Mutating a minibinder against a FabZ-like dehydratase

The target is a putative FabZ-like 3-hydroxyacyl-(acyl-carrier-protein) dehydratase from Phocaeicola vulgatus.

Target sequence: MVFNFNDIRKILPHKYPFLLVDQVLCMEKGKAAVGIKNIVYDDPYIEYDLEENQFYPFELMIESLGQLTAILYSFSNNNKYEFVLGSIKGIHVFKKVQVNSQIQLKVKIDHISDTYAIASGTVLDEDGVVILEADELICKINIIK

Starting binder: DIYDFDPVFPFDADPSSYDVDDLTVDFDSDDPSEAIVAAARLMIYIKILLYRTKDPEQRERLLKKLLEIKRKLEEAIQ

The predicted pose of the binder on its target:
């Protein structure tokens, strides 16, 4: 484990309930990261379908991928820059997420410049089945002092 | 611009300080990629507002807005 939740709180400006990455399991500096989010039954974002089945909305997973990419960038660059997901292309949603489960978040930086980065992302369930794919995560890089 | 809102801000937001009609995303561009991110974040923000909003009339306006954005987001990602 590279970062626990307390470490992540120091890296990202986000606060509960908007901090959507629980741990970083591994990281290849400047290139790739794997994290997790635990989906608990009393999560404030849990929704119910027409048959009263609980599910976790996919838009939260999009934000989780953006937050994990920001962690990867901030670690690689000593936190001198603000890194914000700005746009996304090629979103594919394959299945709903079970409550009381863990999702795995994977991001890879494919291209990086002084003002932007392009990453790709995948969300997997505990069995390694793909829940969501993002072909292009386009992130803005802003200098902070 | 809702796209640029401060990440620490949403939990302290006062629902009465916003006009629900201003909570919009433009999906009419040739490239919806920015709209997808903006919509995802706006939906999360509206859910936080719903968590804090007790007035039934204001809750109904937020719910209608949330469903509208969700429908458009689902169409944009197909």
């Amino acid at each position: 484990m590279v970062f626990n939740f307390n470490d992540i709180r120091k890296i990202l400006p986000h606060k509960y309930p908007f901090l959507l990455v629980d741990q970083v399991l591994c990281m290849e500096k400047g290139k790739a990261a794997v994290g997790i989010k635990n989906i608990v039954y009393d999560d404030p974002y849990i929704e119910y379908d027409l048959e009263e089945n609980q599910f976790y909305p996919f838009e939260l997973m999009i934000e989780s991928l953006g937050q994990l990419t920001a962690i990867l960038y901030s670690f690689s660059n000593n936190n001198k820059y603000e890194f914000v997901l700005g746009s996304i292309k090629g979103i594919h949603v394959f299945k709903k997420v079970q409550v009381n489960s863990q999702i795995q978040l994977k991001v890879k930086i494919d291209h990086i410049s002084d003002t932007y980065a392009i990453a790709s992302g995948t969300v997997l369930d505990e069995d390694g089945v793909v829940i969501l794919e993002a072909d292009e995560l386009i992130c803005k890089i802003n200098i902070i002092k | 611009d809702i796209y640029d809102f401060d990440p620490v801000f949403p939990f302290d937001a006062d629902p009465s300080s916003y006009d629900v009609d201003d909570l919009t995303v433009d999906f009419d561009s040739d490239d919806p990629s920015e709209a997808i991110v903006a919509a995802a974040r706006l939906m999360i923000y509206i859910k936080i507002l719903l968590y804090r909003t007790k007035d039934p009339e204001q809750r109904e306006r937020l719910l209608k807005k949330l469903l509208e954005i969700k429908r458009k987001l689902e169409e944009a990602i197909q």

All structures and binding effects here are inferred by computation, not observed.

Imagine a mutant carrying only K47M, replacing a helix 1 lysine that rests on target Tyr45 and forms salt bridges with Glu47 and Glu59. How would its predicted affinity compare? It is lower, so the starting design stays. No reliable pose emerges, but uncharged methionine presumably forfeits the attraction to both glutamates with nothing to compensate.

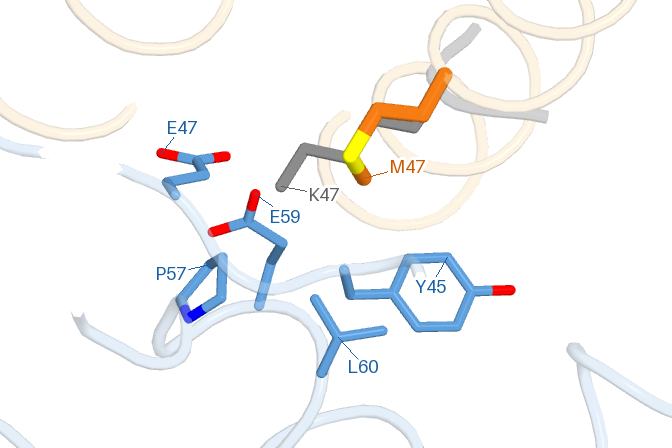
K47M overlaid on the earlier pose near target Tyr45, Glu47 and Glu59, with the old side chain gray, the new one orange and target residues blue. Dashes in these pictures mark polar contacts in a single prediction; the text goes by what most predictions agree on, which may be fewer bonds.

In the binder's loop, Pro7 touches target Phe18 and Asp31 pairs with target Lys89. Could P7V+D31R give a tighter modelled hold? No, a looser one, and both are dropped. The pose is uncertain. Arginine may repel Lys89, or valine may make the loop floppier.

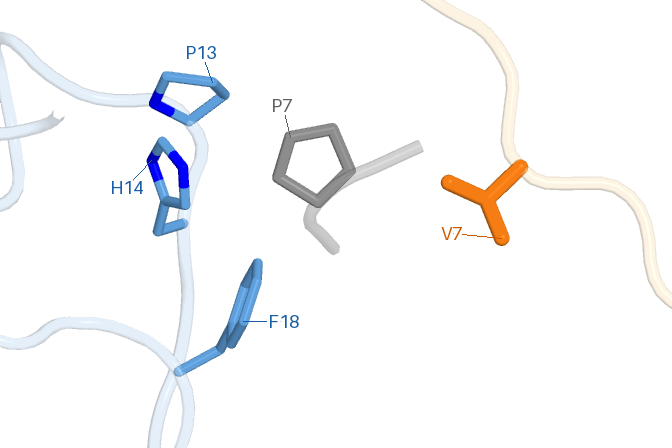
P7V overlaid on the earlier pose near target Pro13, His14 and Phe18.

Binder Leu66, in helix 2, has no stable target contact. Does L66Y reduce predicted affinity? No, affinity seems to increase, making this the best design so far. Tyr66 lies against target Glu47 and hydrogen-bonds to it and Glu59, suggesting that its hydroxyl supplies what leucine could not. Binder Lys47 meanwhile trades its Glu59 salt bridge for a hydrogen bond to the target's Tyr45 backbone.

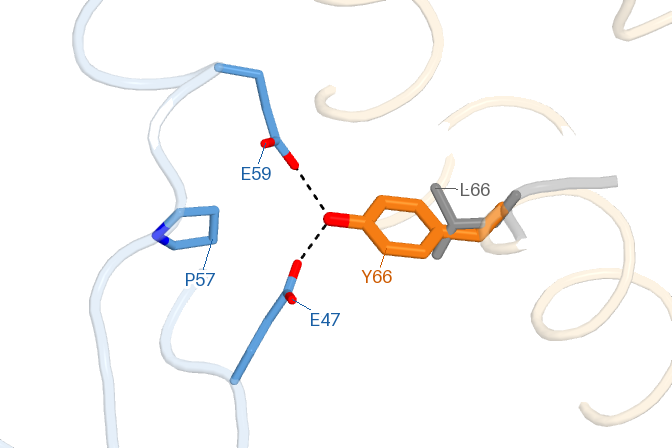
L66Y with target Glu47, Pro57 and Glu59.

Binder Phe5 touches target Val84, Val37 the target strand from Leu85 to Ile88, Ala40 target Glu59, and Lys47 target Tyr45 and Glu47. With F5P+V37I+A40N+K47E, is modelled binding tightened or loosened? Greatly loosened, and the set is discarded. No dependable pose results. Placing glutamate beside target Glu47 is a plausible cause, though any of the four could contribute.

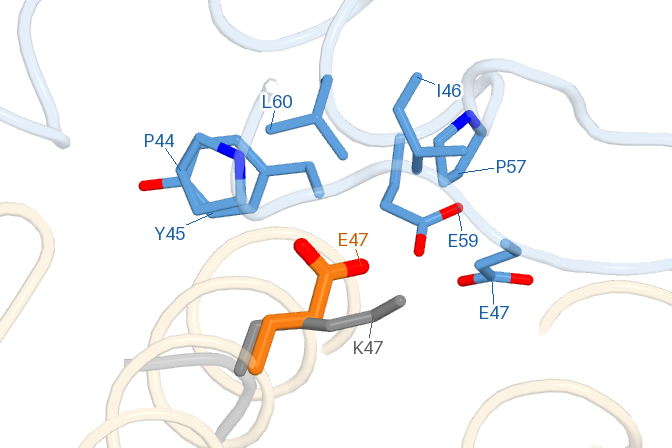
K47E overlaid on the earlier pose near target Tyr45, Glu47 and Glu59.

Suppose the best design so far receives Y3L+F5M+E34W+Y45D. Its Phe5 touches target Val84 and its Glu34 target Ser87, while its Tyr3 and Tyr45 lack steady partners. How would computed affinity compare? It is lower, so none is kept. The binder cannot be placed with confidence, leaving the cause unresolved.

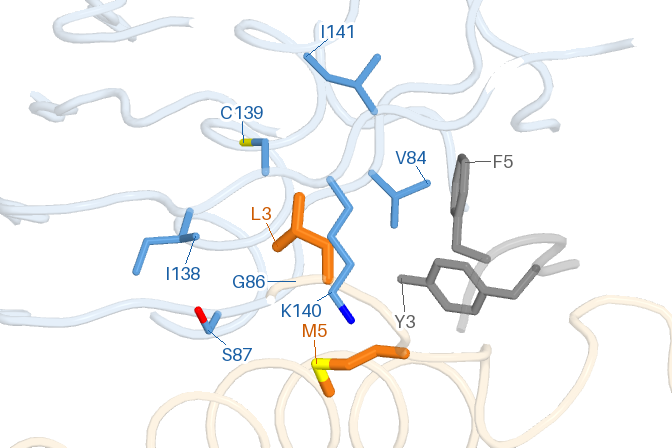
Y3L+F5M overlaid on the earlier pose near target Val84, Gly86 and Lys140.

Binder Ile77, near the end of helix 2, nestles against target Phe58 and Ile91. Could I77M tighten the predicted hold? No, it is far looser, and isoleucine stays. The mutant has no trustworthy pose, but this hydrophobic patch may prefer a compact, branched side chain to a flexible one.

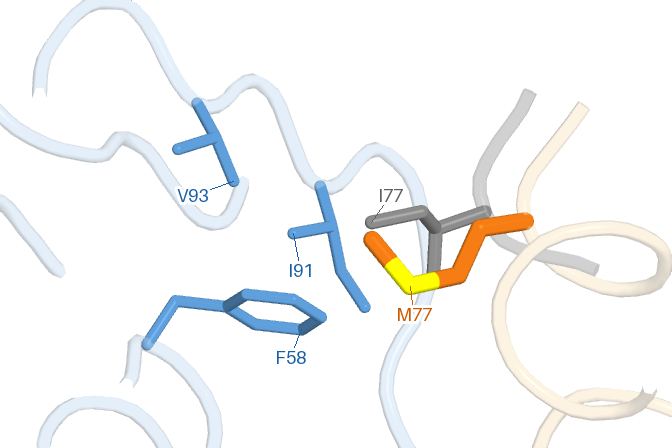
I77M with target Phe58, Ile91 and Val93.

Binder Ala40, in helix 1, sits against target Glu59. Does A40D reduce computed affinity? Yes, it seems to fall sharply, and the mutation is rejected. The new contacts are uncertain, but a carboxylate so close to Glu59 would probably be repelled.

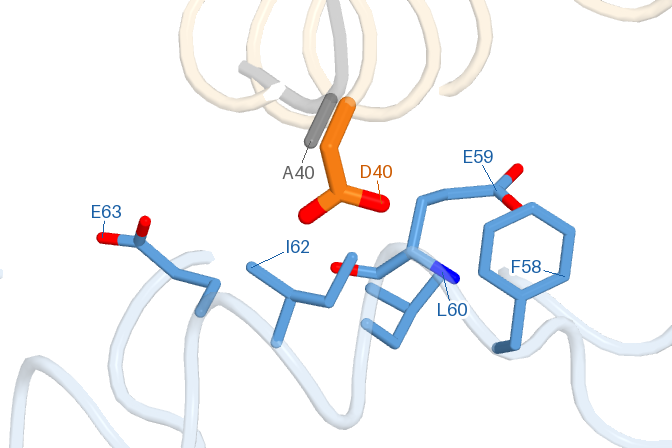
A40D overlaid on the earlier pose near target Glu59, Ile62 and Glu63.

Binder Ser33, early in helix 1, touches target Lys89 and shares a backbone hydrogen bond with Ile88, while binder Arg61 has no lasting contact. With S33G+R61K, is predicted binding tightened or loosened? Tightened, by the look of it, and both are carried forward. Gly33 keeps the backbone bond, binder Asp31 and Glu34 gain hydrogen bonds to target Ser87, and Lys61 remains unengaged. Glycine may let the helix settle closer to the strand, although neither mutation is tested alone.

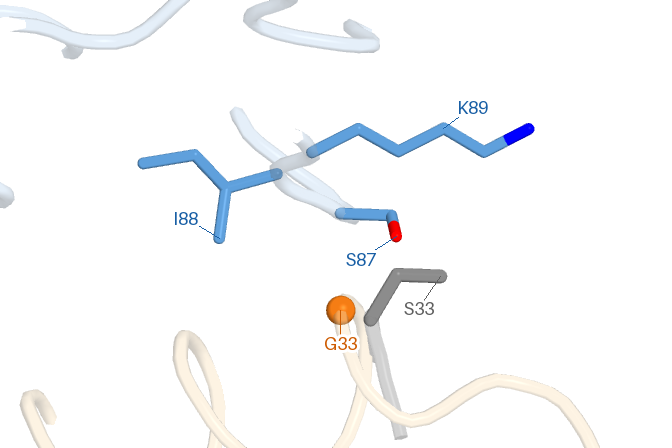
S33G with target Ser87, Ile88 and Lys89.

Picture the best design so far with only L63K, at a helix 2 position without a regular target partner. How would its predicted affinity compare? It is roughly unchanged, so leucine stays. Lysine finds no partner either, which probably explains the indifference.

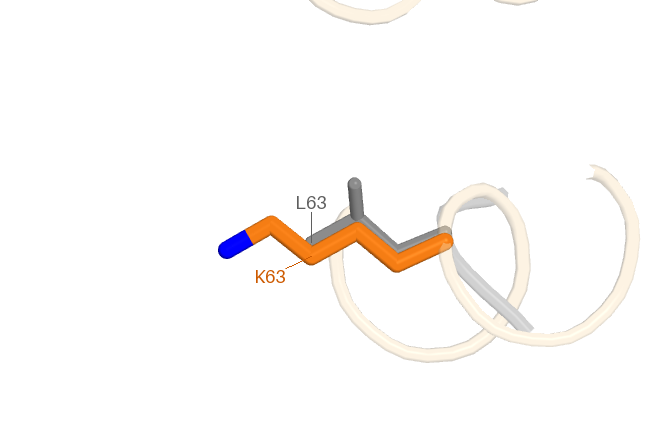
L63K, with no target residue near enough to draw.

Binder Asp4 grazes target Glu82, and binder Gly33 bonds to the backbone of target Ile88. Could D4K+G33L give a tighter computed hold? No, a much looser one, and neither is kept. No clear pose is found. Leucine may crowd the strand where glycine fits, though D4K could share the blame.

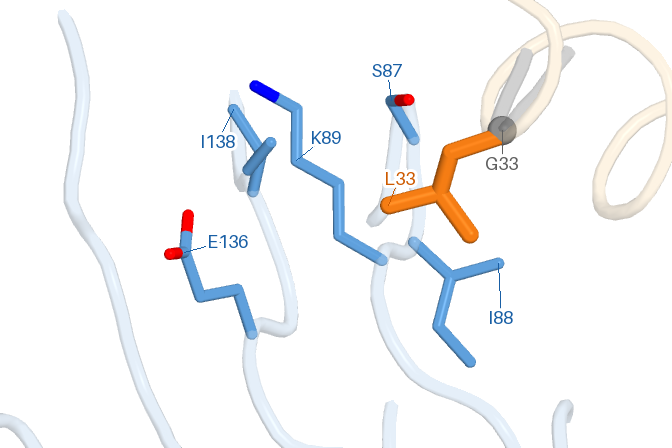
G33L overlaid on the earlier pose near target Ser87, Ile88 and Lys89.

Binder Tyr3 now rests on target Val84, and binder Lys70 forms a salt bridge with target Glu47. Does Y3T+K70M reduce predicted affinity? Yes, steeply, so the pair is dropped. Losing aromatic packing or positive charge might be responsible, but the mutations come together and the pose is unreliable.

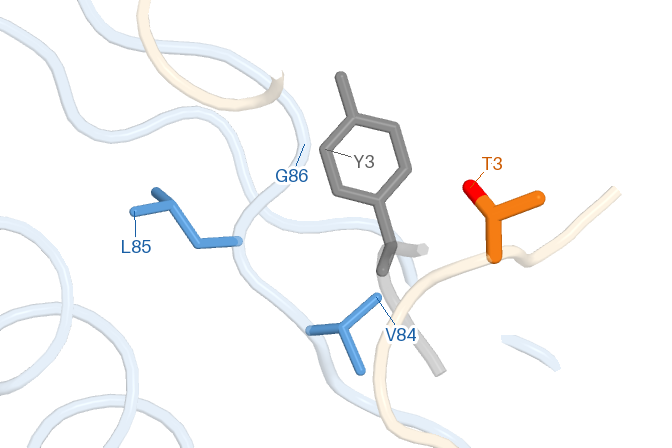
Y3T with target Val84, Leu85 and Gly86.

In the binder's loop, Phe9 has no consistent contact and Phe11 leans on target Pro17. With F9E+F11A, is modelled binding tightened or loosened? Seemingly neither, and the phenylalanines stay. Glu9 just brushes target Lys15 and Ala11 has no steady contact, suggesting that these rings contribute little.

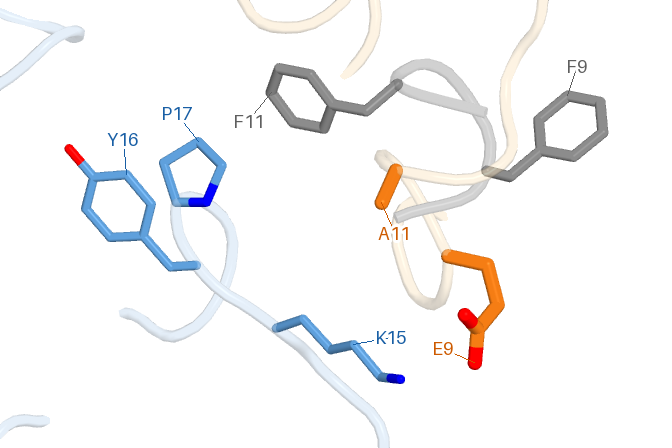
F9E+F11A with target Lys15, Tyr16 and Pro17.

Consider D4R+F11A+I44F+E74L. Binder Asp4 skims target Glu82, Phe11 meets target Pro17, Glu74 meets target Phe58, and Ile44 in helix 1 sits among target Phe18, Tyr45, Leu60 and Glu63. How would expected affinity compare? It is lower, and all four are discarded. Yet Arg4 gains a salt bridge to Glu82 and a backbone bond to target Phe83, Ala11 touches Phe18, and Leu74 keeps Phe58. Phe44 reaches target Leu20 but loses Glu63, so its ring may fit poorly, though the contacts do not clearly explain the decline.

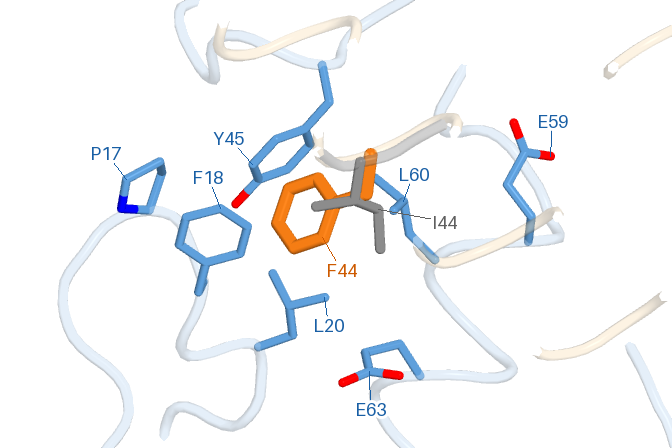
I44F with target Phe18, Leu20, Tyr45, Leu60 and Glu63.

Binder Met43, in helix 1, presses against target Glu59. Could M43L tighten the predicted hold? Yes, and it joins the best design so far. Leu43 keeps that contact, while binder Lys70 gives up its salt bridge with target Glu47 and settles against Glu59. The less flexible leucine may offer similar packing at a smaller cost in lost motion.

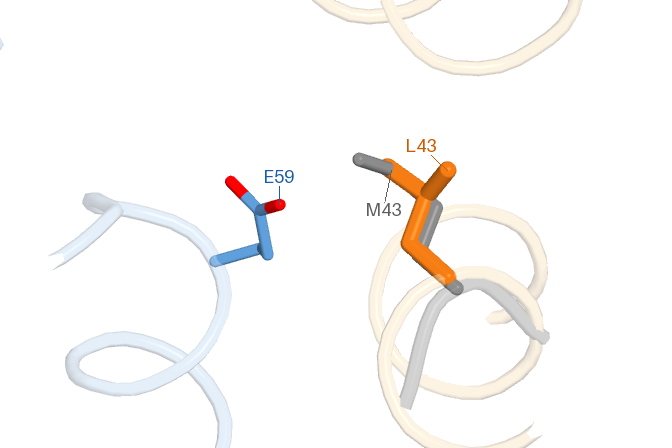
M43L with target Glu59.

Binder Arg41, in helix 1, forms a salt bridge with target Glu63 and a hydrogen bond to the backbone of target Leu85. Does R41F reduce computed affinity? Yes, it seems to decrease, so arginine stays. Phe41 still touches Glu63 but can make neither polar interaction, which likely accounts for the loss.

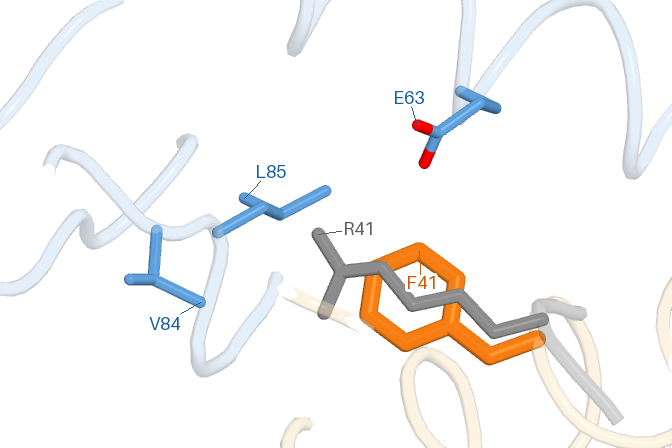
R41F with target Glu63, Val84 and Leu85.

Binder Lys47 still lies on target Tyr45 and pairs with target Glu47. With K47L, is predicted binding tightened or loosened? Loosened considerably, and the mutant is set aside. There is no convincing pose, but in these surroundings nothing appears to make up for the missing salt bridge.

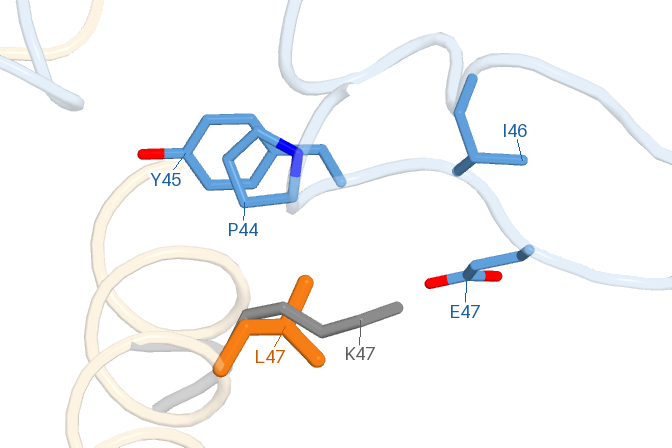
K47L overlaid on the earlier pose near target Tyr45 and Glu47.

Imagine instead K47A, replacing that same partner of target Tyr45 and Glu47. How would modelled affinity compare? It is far lower, so lysine again stays. The pose is undetermined, but alanine presumably sacrifices both the charge and most of the packing.

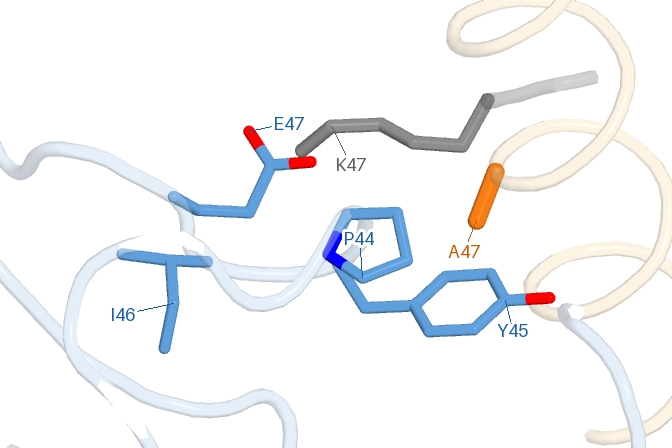
K47A with target Pro44, Tyr45 and Glu47.

Along binder helix 1, Ala40 meets target Glu59, Lys47 target Tyr45 and Glu47, Ile48 target Pro17, Phe18 and Tyr45, and Tyr51 target Pro44. Could A40V+K47L+I48L+Y51H give a tighter computed hold? Yes, and all four are carried forward. Val40 adds target Ile62, Leu47 lies against target Tyr45 and Pro57, and Leu48 and His51 keep their predecessors' partners. Target Glu47 loses its hydrogen bond to binder Tyr66 but gains a salt bridge with binder Arg59. That substitute charge may explain why K47L is tolerated here, though no single mutation can claim the gain.

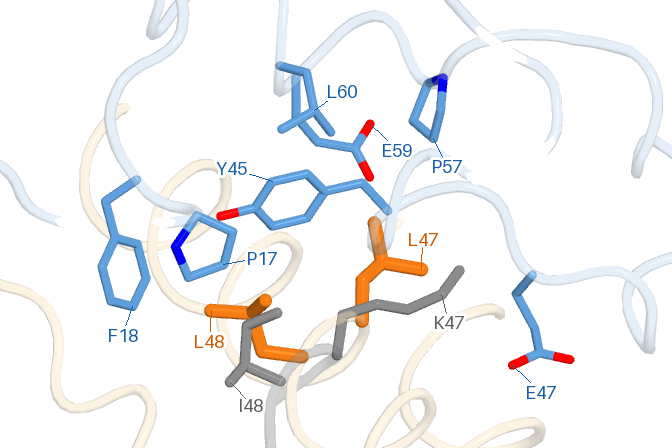
K47L+I48L with target Pro17, Phe18, Tyr45, Glu47 and Pro57.

Binder Leu63 now touches target Glu47, Asp49 and Leu50. Does L63K reduce predicted affinity in this setting? No, it seems steady, and leucine is retained. Lys63 forms a salt bridge with Asp49 and a hydrogen bond to its backbone but leaves Glu47. Lost packing and the cost of pulling charges out of water may cancel the gain.

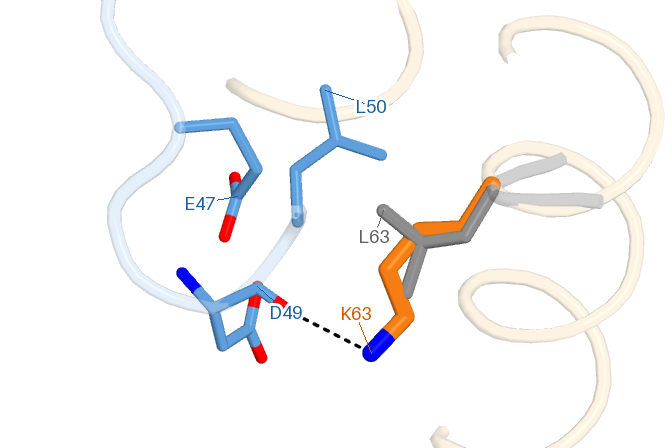
L63K with target Glu47, Asp49 and Leu50.

The best design overall carries S33G+A40V+M43L+K47L+I48L+Y51H+R61K+L66Y. It has a confidently modelled interface and is predicted to bind far better than the start.

Final binder: DIYDFDPVFPFDADPSSYDVDDLTVDFDSDDPGEAIVAAVRLLIYILLLLHRTKDPEQREKLLKKYLEIKRKLEEAIQ

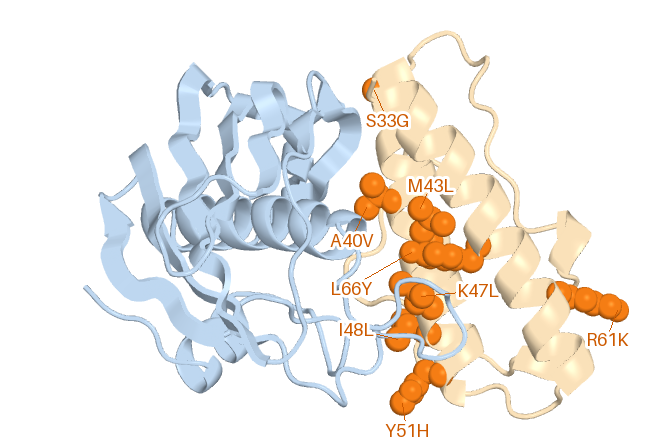
The final complex, with the target pale blue, the binder pale orange and side chains that differ from the start as orange spheres.

The predictions favor a binder whose helix 1 presents a face of modest aliphatic side chains: Val37 on the target strand from Leu85 to Ile88, Val40 and Leu43 by target Glu59, and Ile44, Leu47 and Leu48 around target Tyr45. They also favor a very small residue at binder position 33, where the backbones meet, and isoleucine at 77 against target Phe58 and Ile91.

Around that core, the target's acidic residues appear to want positive charges or hydrogen-bond donors from the binder: Arg41 for Glu63, Tyr66 and Lys70 for Glu59, and either Lys47 or Arg59 for Glu47. The predictions argue against aspartate at binder position 40, phenylalanine at 41, methionine at 77, and removing Lys47 without another salt bridge for Glu47. Bulky residues at 33 and 44 and an acid at 47 also look unfavorable, though that evidence comes only from combined mutations.